# Changing a nanobody at its interface with a STAS domain

The target is a STAS domain-containing protein from Rhodospirillales: MDYAFTTIEGCDGILLSGRCTYEDGTRFHDMLRDWDFAASPKVPIDLRFVTFIDSAAIGMMFILANRCREAGGHIIASGAAPHILRALRRAALDRYMEFR

The starting binder is a nanobody of 124 residues: QVQLVESGGGLVQAGGSLRLSCAASRRTLRRLSIAWFRQAPGKEREFVAKISPRDGSTTYGDSVKGRFTISRDNAEYLVYLQMDSLKPEDTAVYYCAALDPYPVGGKQWVDVYWGQGTQVTVSS

The predicted pose of the binder on its target:
Amino acid sequence: MDYAFTTIEGCDGILLSGRCTYEDGTRFHDMLRDWDFAASPKVPIDLRFVTFIDSAAIGMMFILANRCREAGGHIIASGAAPHILRALRRAALDRYMEFR
Amino acid sequence: QVQLVESGGGLVQAGGSLRLSCAASRRTLRRLSIAWFRQAPGKEREFVAKISPRDGSTTYGDSVKGRFTISRDNAEYLVYLQMDSLKPEDTAVYYCAALDPYPVGGKQWVDVYWGQGTQVTVSS
Repeated sequence: MDYAFTTIEGCDGILLSGRCTYEDGTRFHDMLRDWDFAASPKVPIDLRFVTFIDSAAIGMMFILANRCREAGGHIIASGAAPHILRALRRAALDRYMEFR
Repeated sequence: QVQLVESGGGLVQAGGSLRLSCAASRRTLRRLSIAWFRQAPGKEREFVAKISPRDGSTTYGDSVKGRFTISRDNAEYLVYLQMDSLKPEDTAVYYCAALDPYPVGGKQWVDVYWGQGTQVTVSS
């Protein structure tokens, strides 16, 4: 998994790419540390470049959502391939973020 | 300003092959990841393949893995998408995109640039 910050519809957001797996814990923690949750109540996430996601990475997405909610914000995830979106919805992540 | 121009689209029979090209500047190809996406009528844009600038590492979407190959020709300033064993489901407008990374304040940022697209039609 690679991550970078980007502009999405005029707001700062996050682009994820590649395979998001249990091996990405360090990169995920670095991403959480680098993101200013207090300054950005909306957190757009671009999932167009994500090719695979496992259950550990879904758990990391829950951590991201909880951190955002604690700061009074919310997440909008967009562009997930159908099989990625299906995995995220089966894990009930759509209760914690908006998918477009 | 990153400018990308796709070419090589057309009509091909199922089971056939086609090679798409994405033209970019030399500086673009040395620095940027290049990706291919496709969009079929009434569907959302789907990731197809990506090639990294330095090590040439590649990533593929599940629907095309084993059939499509992305490659780079630095001498011609082109990125190719070789599409083999084509199926009617591969019919789409194919876009190339560039991921332009840059650091700000010790954090990695990226801009995404898009080409105009080229039509691929696979007849049964």

Residues are numbered sequentially along each chain, not by an antibody scheme. Every structure and every effect on binding described here comes from computation, with nothing measured at the bench.

The nanobody's CDR3 loop lies along a strand of the target. Binder Q108 and V110 form backbone-to-backbone hydrogen bonds with target F5, while binder K107, W109 and V110 rest against the strand and its surroundings, including target D12, L15 and D34. Nearby, a target loop carrying R48, F49 and T51 meets binder L99 and the framework residues F37, F47 and W114. Each mutant is built on the running best and compared with it, beginning with the starting design.

1. What do L99->I and V110->I do together? In CDR3, L99 rests on target F49, and V110 sits against target A4 and L15 while its backbone bonds to F5 and T6. The result is a large predicted loss, with no reliable bound pose. Both changes preserve hydrophobicity, so shape may be the problem: one moves a branch closer to the backbone, and the other adds a carbon.

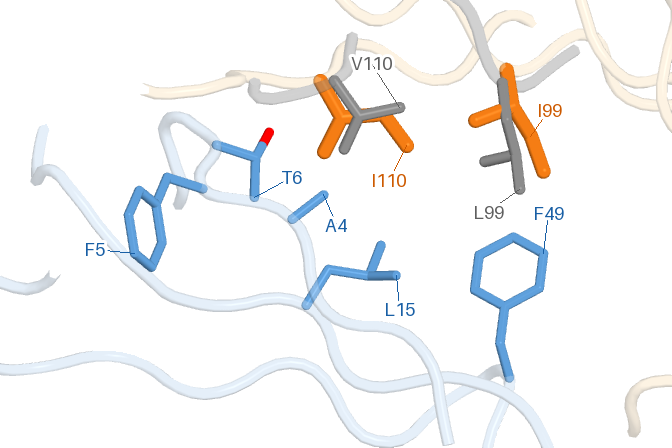
Binder changes L99->I and V110->I are shown with old side chains in gray, new ones in orange, and target A4, F5, T6, L15 and F49 in blue. Dashes in these pictures mark polar contacts in a single prediction; the description keeps to bonds found in a majority of the models.

2. How does the binder respond to K107->H and Q108->A? K107 touches target F5 and D34 and hydrogen-bonds to the D34 backbone, while Q108 pairs with the backbone of target F5. Predicted binding suffers a large loss, and the mutant cannot be placed with confidence. Alanine can still make backbone bonds, so histidine's shorter reach is a plausible cause, though alanine also favors strands less.

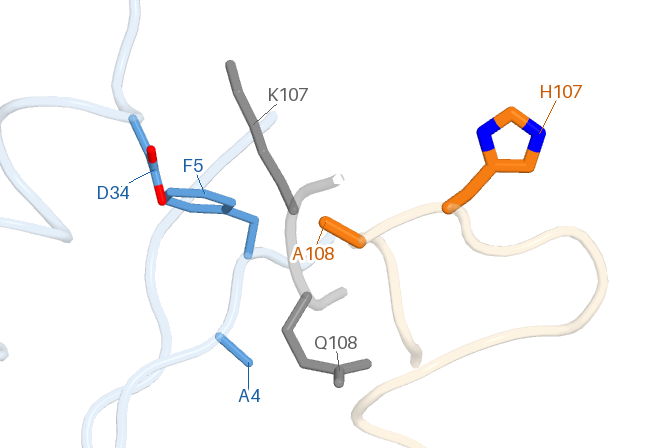
K107->H and Q108->A are overlaid on the earlier pose beside target A4, F5 and D34.

3. What if V110->I comes with V112->N? V110 lies against target A4 and L15, and V112, also in CDR3, only grazes that leucine. This pair brings a large predicted loss and no dependable pose. Isoleucine may crowd the strand, or asparagine may put a polar amide too near a hydrophobic surface.

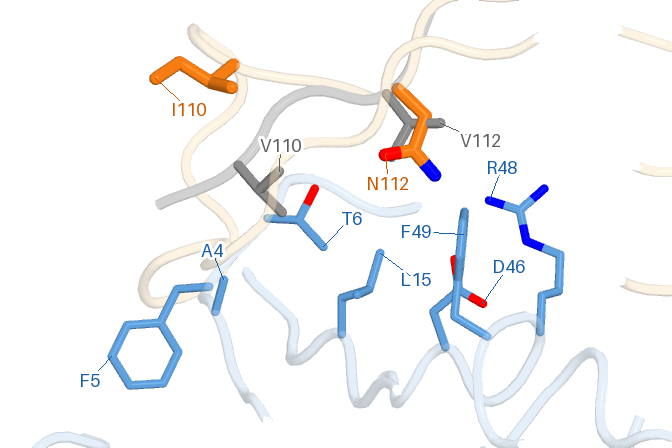
V110->I and V112->N are laid onto the earlier pose near target A4, F5, L15, D46, R48 and F49.

4. How do K50->T and V110->I fare? K50, in CDR2, brushes target S17 and F49, while V110 covers target A4 and L15. The predicted loss is again large, leaving no trustworthy contacts to inspect. With different partners giving the same outcome, suspicion falls on V110->I, although it is never tested alone.

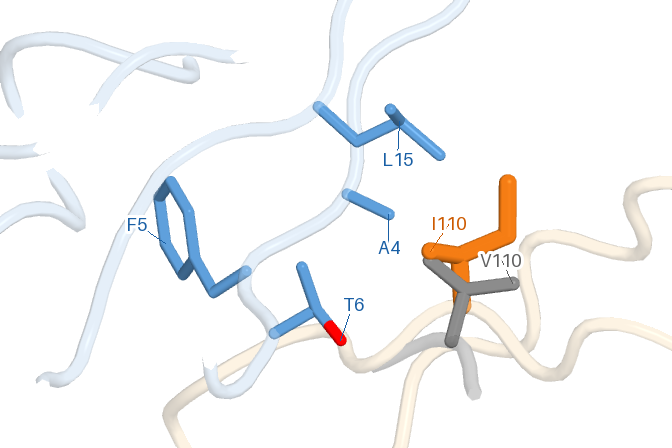
V110->I appears beside target A4, F5, T6 and L15.

5. What follows from L99->W and V110->N? These replace the aliphatic side chains facing target F49 and target A4 and L15, respectively. A large predicted loss follows, and the binding position becomes uncertain. Tryptophan may be too bulky, and burying asparagine would cost it its hydrogen bonds to water.

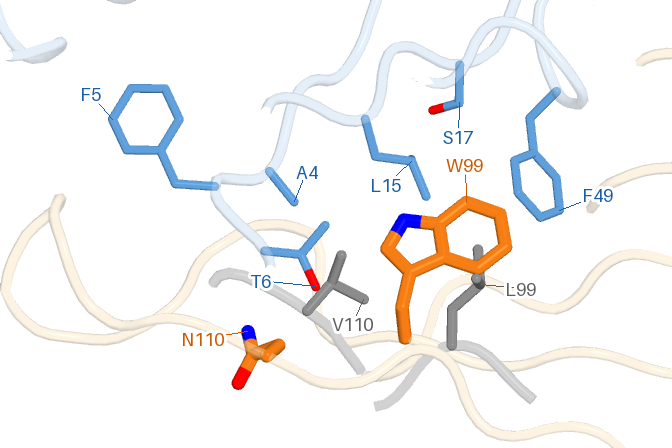
L99->W and V110->N are drawn with target A4, F5, T6, L15, S17 and F49.

6. What about L99->V and V110->P at the same positions? L99 leans on target F49, and V110 uses both side chain and backbone along target A4 to T6. This mutant also shows a large predicted loss, without a credible pose. Proline lacks a backbone NH and could disrupt strand pairing, while valine at 99 may fall short of the target's ring.

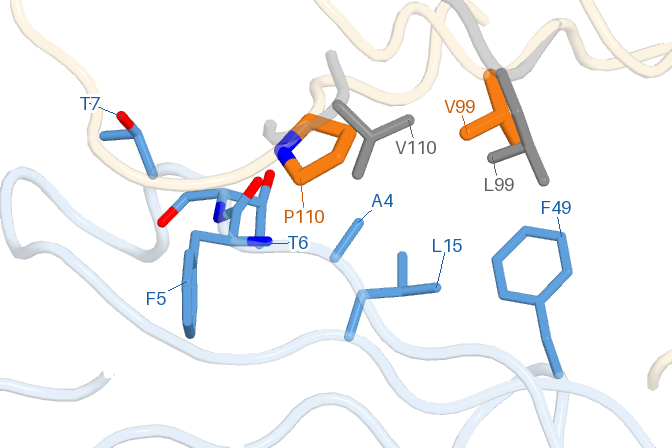
L99->V and V110->P are superimposed on the earlier pose with target A4 to T7, L15 and F49.

7. Do P101->F and Q108->L make a difference? P101, in CDR3, has no lasting target contact, and Q108 bonds to target F5 through its backbone. Predicted binding is essentially unchanged, so the starting design remains the running best. Both F101 and L108 now touch target A4, and the backbone bond survives. Hydrophobic groups seem to fit around this small alanine, but the added contact brings no clear benefit here.

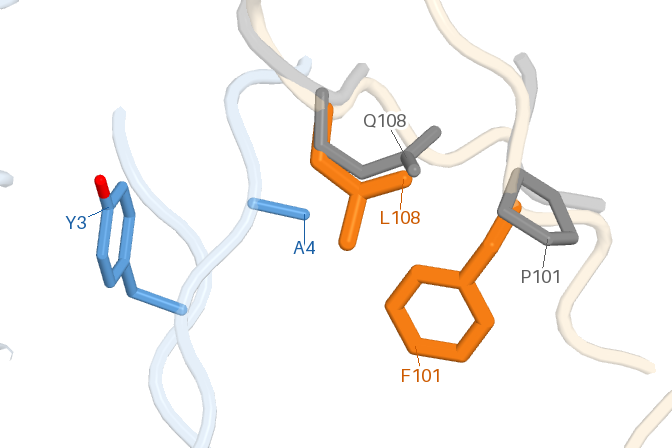
P101->F and Q108->L are shown next to target Y3 and A4.

8. What happens with T59->P and W109->H? T59, in CDR2, just reaches target T51, whereas W109 spreads across target F5, T6 and D12. The outcome is a large predicted loss, and no convincing complex emerges. Histidine probably covers less of the strand than tryptophan does, but proline could also distort the nanobody's own backbone.

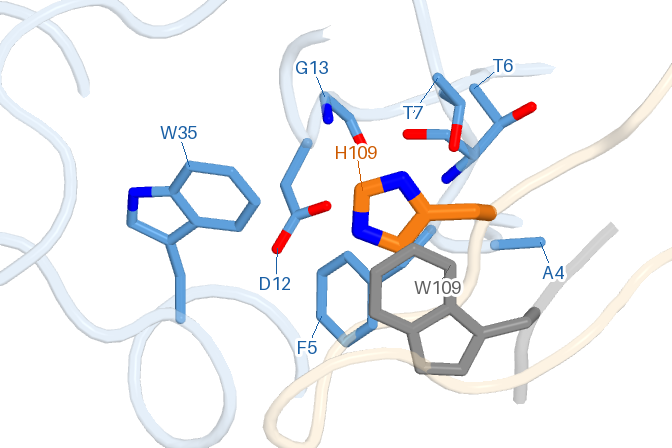
W109->H is overlaid on the earlier pose among target F5, T6, T7, D12, G13 and W35.

9. Where do Q108->I and V110->I lead? Both original residues pair with the backbone of target F5, and V110 also contacts target A4 and L15. They lead to a large predicted loss, with the pose unresolved. Every mutant carrying I110 has fared this way, which suggests little spare room around the valine, though I108 may contribute.

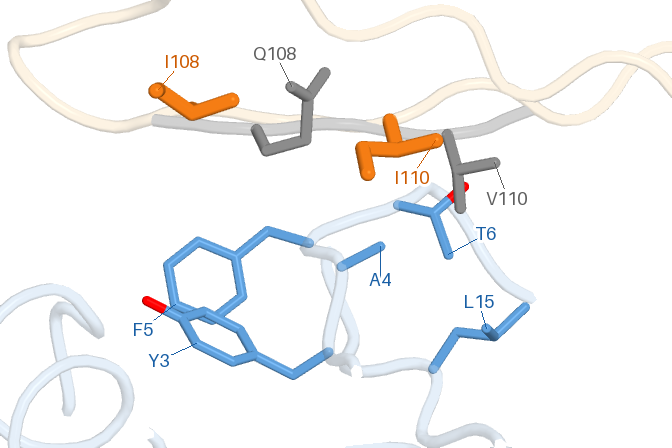
Q108->I and V110->I appear with target Y3 to T6 and L15.

10. What is the effect of P53->A with P101->F? Neither proline, in CDR2 and CDR3 respectively, holds a steady contact with the target. The pair gives a predicted gain and becomes the running best. F101 settles against target A4, while A53 still makes no regular contact. Binder F37 lets go of target R48, and binder F47 of target F49. Covering A4 may help, as may freeing the loops from proline's constraints. F101 was also in the neutral seventh mutant, so it cannot simply take the credit.

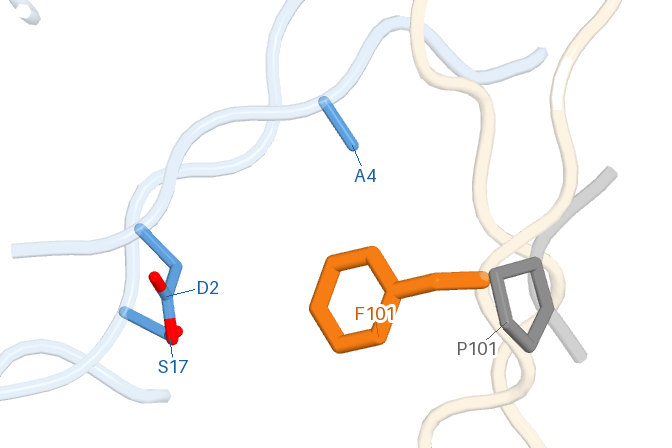
P101->F is drawn near target D2, A4 and S17.

11. How does this design take K50->F and F101->N? Here K50 skims target S17, and F101 rests on target A4. Predicted binding stays about level, and neither change is kept. F50 lies against target G18 and T51, while N101 hardly reaches A4. Binder R54 also picks up target D2, and binder L99 picks up target L15. These contacts might offset a weaker hold on A4, or neither change may matter much.

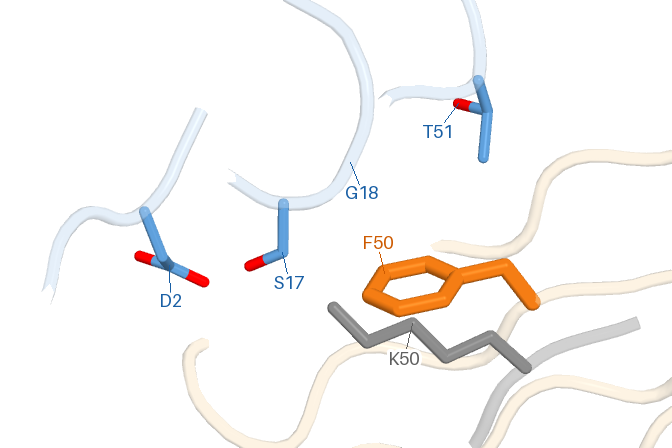
K50->F is shown with target D2, S17, G18 and T51.

12. What comes of L99->I and F101->E? L99 contacts target F49, and F101 contacts target A4. Together they cause a large predicted loss, with no reliable placement. Glutamate could be repelled by nearby target D2, and isoleucine, also present in the first mutant, may fit poorly against target F49.

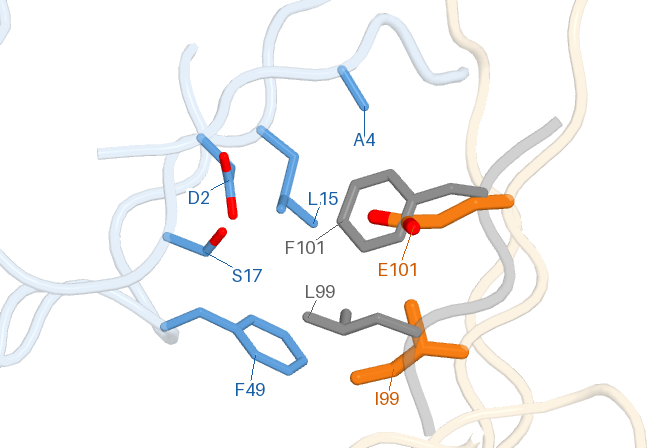
L99->I and F101->E appear alongside target D2, A4, L15, S17 and F49.

13. And A97->V with V110->P? In the running best, A97 at the base of CDR3 touches target F49, while V110 keeps its contacts with the target strand and L15. The predicted loss is large, and the pose is uncertain. As in the sixth mutant, proline may upset the backbone pairing, although crowding by V97 cannot be excluded.

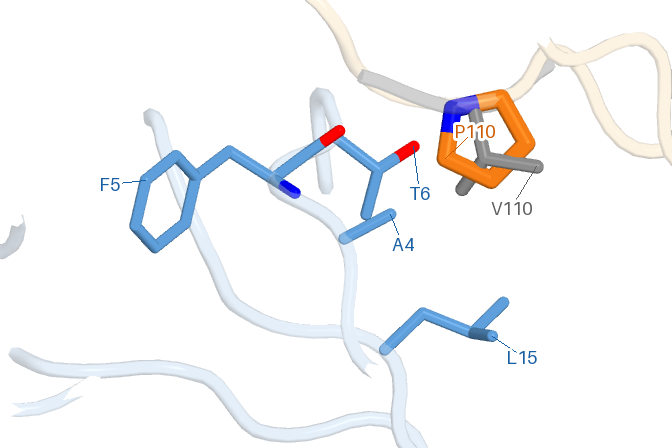
V110->P is laid onto the earlier pose beside target A4, F5, T6 and L15.

14. How do V104->R and V112->I play out? Within CDR3, V104 has no consistent target contact, and V112 now rests on target F49. There is a predicted gain, and both changes join the running best. I112 sits against target L15, R104 lightly touches target D12, and binder F37 regains target R48. A larger aliphatic group may suit the leucine, and arginine may be drawn to the aspartate's negative charge, but their contributions cannot be separated.

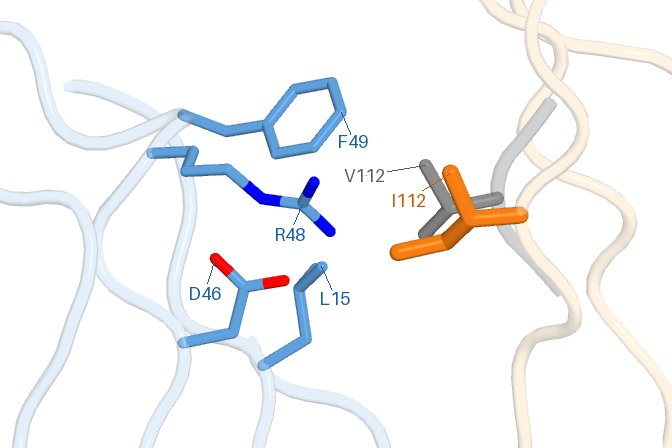
V112->I is drawn among target L15, D46, R48 and F49.

15. What do W109->Y and V110->W do to the interface? W109 spans target F5, T6 and D12, next to V110 on target A4 and L15. The mutant takes a large predicted loss and has no well-defined pose. Tryptophan probably overfills the valine's space, while tyrosine may not reproduce the broad surface of the original indole.

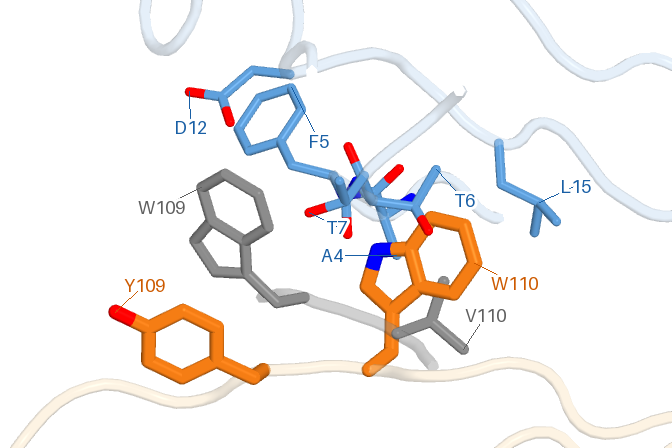
W109->Y and V110->W are superimposed on the earlier pose with target A4 to T7, D12 and L15.

16. What results from S33->D and Q108->L? S33, in CDR1, makes no stable target contact, and Q108 pairs with the backbone of target F5. A predicted gain makes this the running best. L108 keeps the backbone bond and adds contact with target A4, while D33 finds no steady partner on the target. Binder I112 loses target L15, and binder W114 loses target R48. Leucine may help bury A4, but it was also in the neutral seventh mutant, so the contacts do not fully explain the gain.

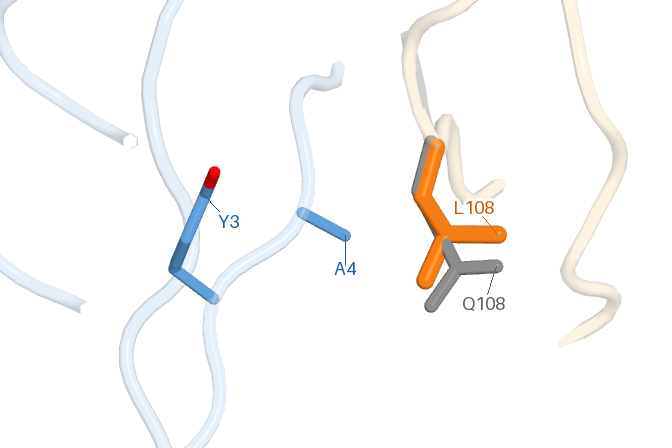
Q108->L is shown beside target Y3 and A4.

The best design overall carries S33->D, P53->A, P101->F, V104->R, Q108->L and V112->I. It has a confidently modelled interface and shows a large predicted gain over the start.

Its sequence is: QVQLVESGGGLVQAGGSLRLSCAASRRTLRRLDIAWFRQAPGKEREFVAKISARDGSTTYGDSVKGRFTISRDNAEYLVYLQMDSLKPEDTAVYYCAALDFYPRGGKLWVDIYWGQGTQVTVSS

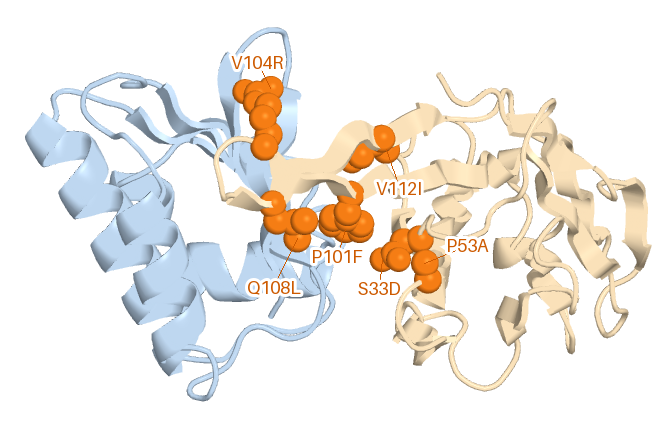
The whole final complex shows the target in pale blue and the binder in pale orange, with side chains that differ from the start as orange spheres.

Against this target, the predictions favor keeping the CDR3 segment that pairs with the backbone of target F5. That means a long lysine at binder 107 reaching target D34, a broad tryptophan at 109 across target F5, T6 and D12, and a compact valine at 110 against target A4 and L15. They also favor retaining binder L99 on target F49, where the aromatic F37 and F47 of the framework meet the target loop.

The predicted gains come from the edges of this core. The best design has hydrophobic residues at binder 101 and 108 around target A4, arginine at 104 and isoleucine at 112, along with D33 and A53, whose roles are unexplained. All arrived in pairs, so the evidence supports combinations rather than single residues.

The predictions disfavor mutants with a larger, polar or proline residue at binder 110, a smaller ring at 109, or a reshaped side chain at 99. On thinner evidence, they also argue against histidine at 107 and a negative charge at 101.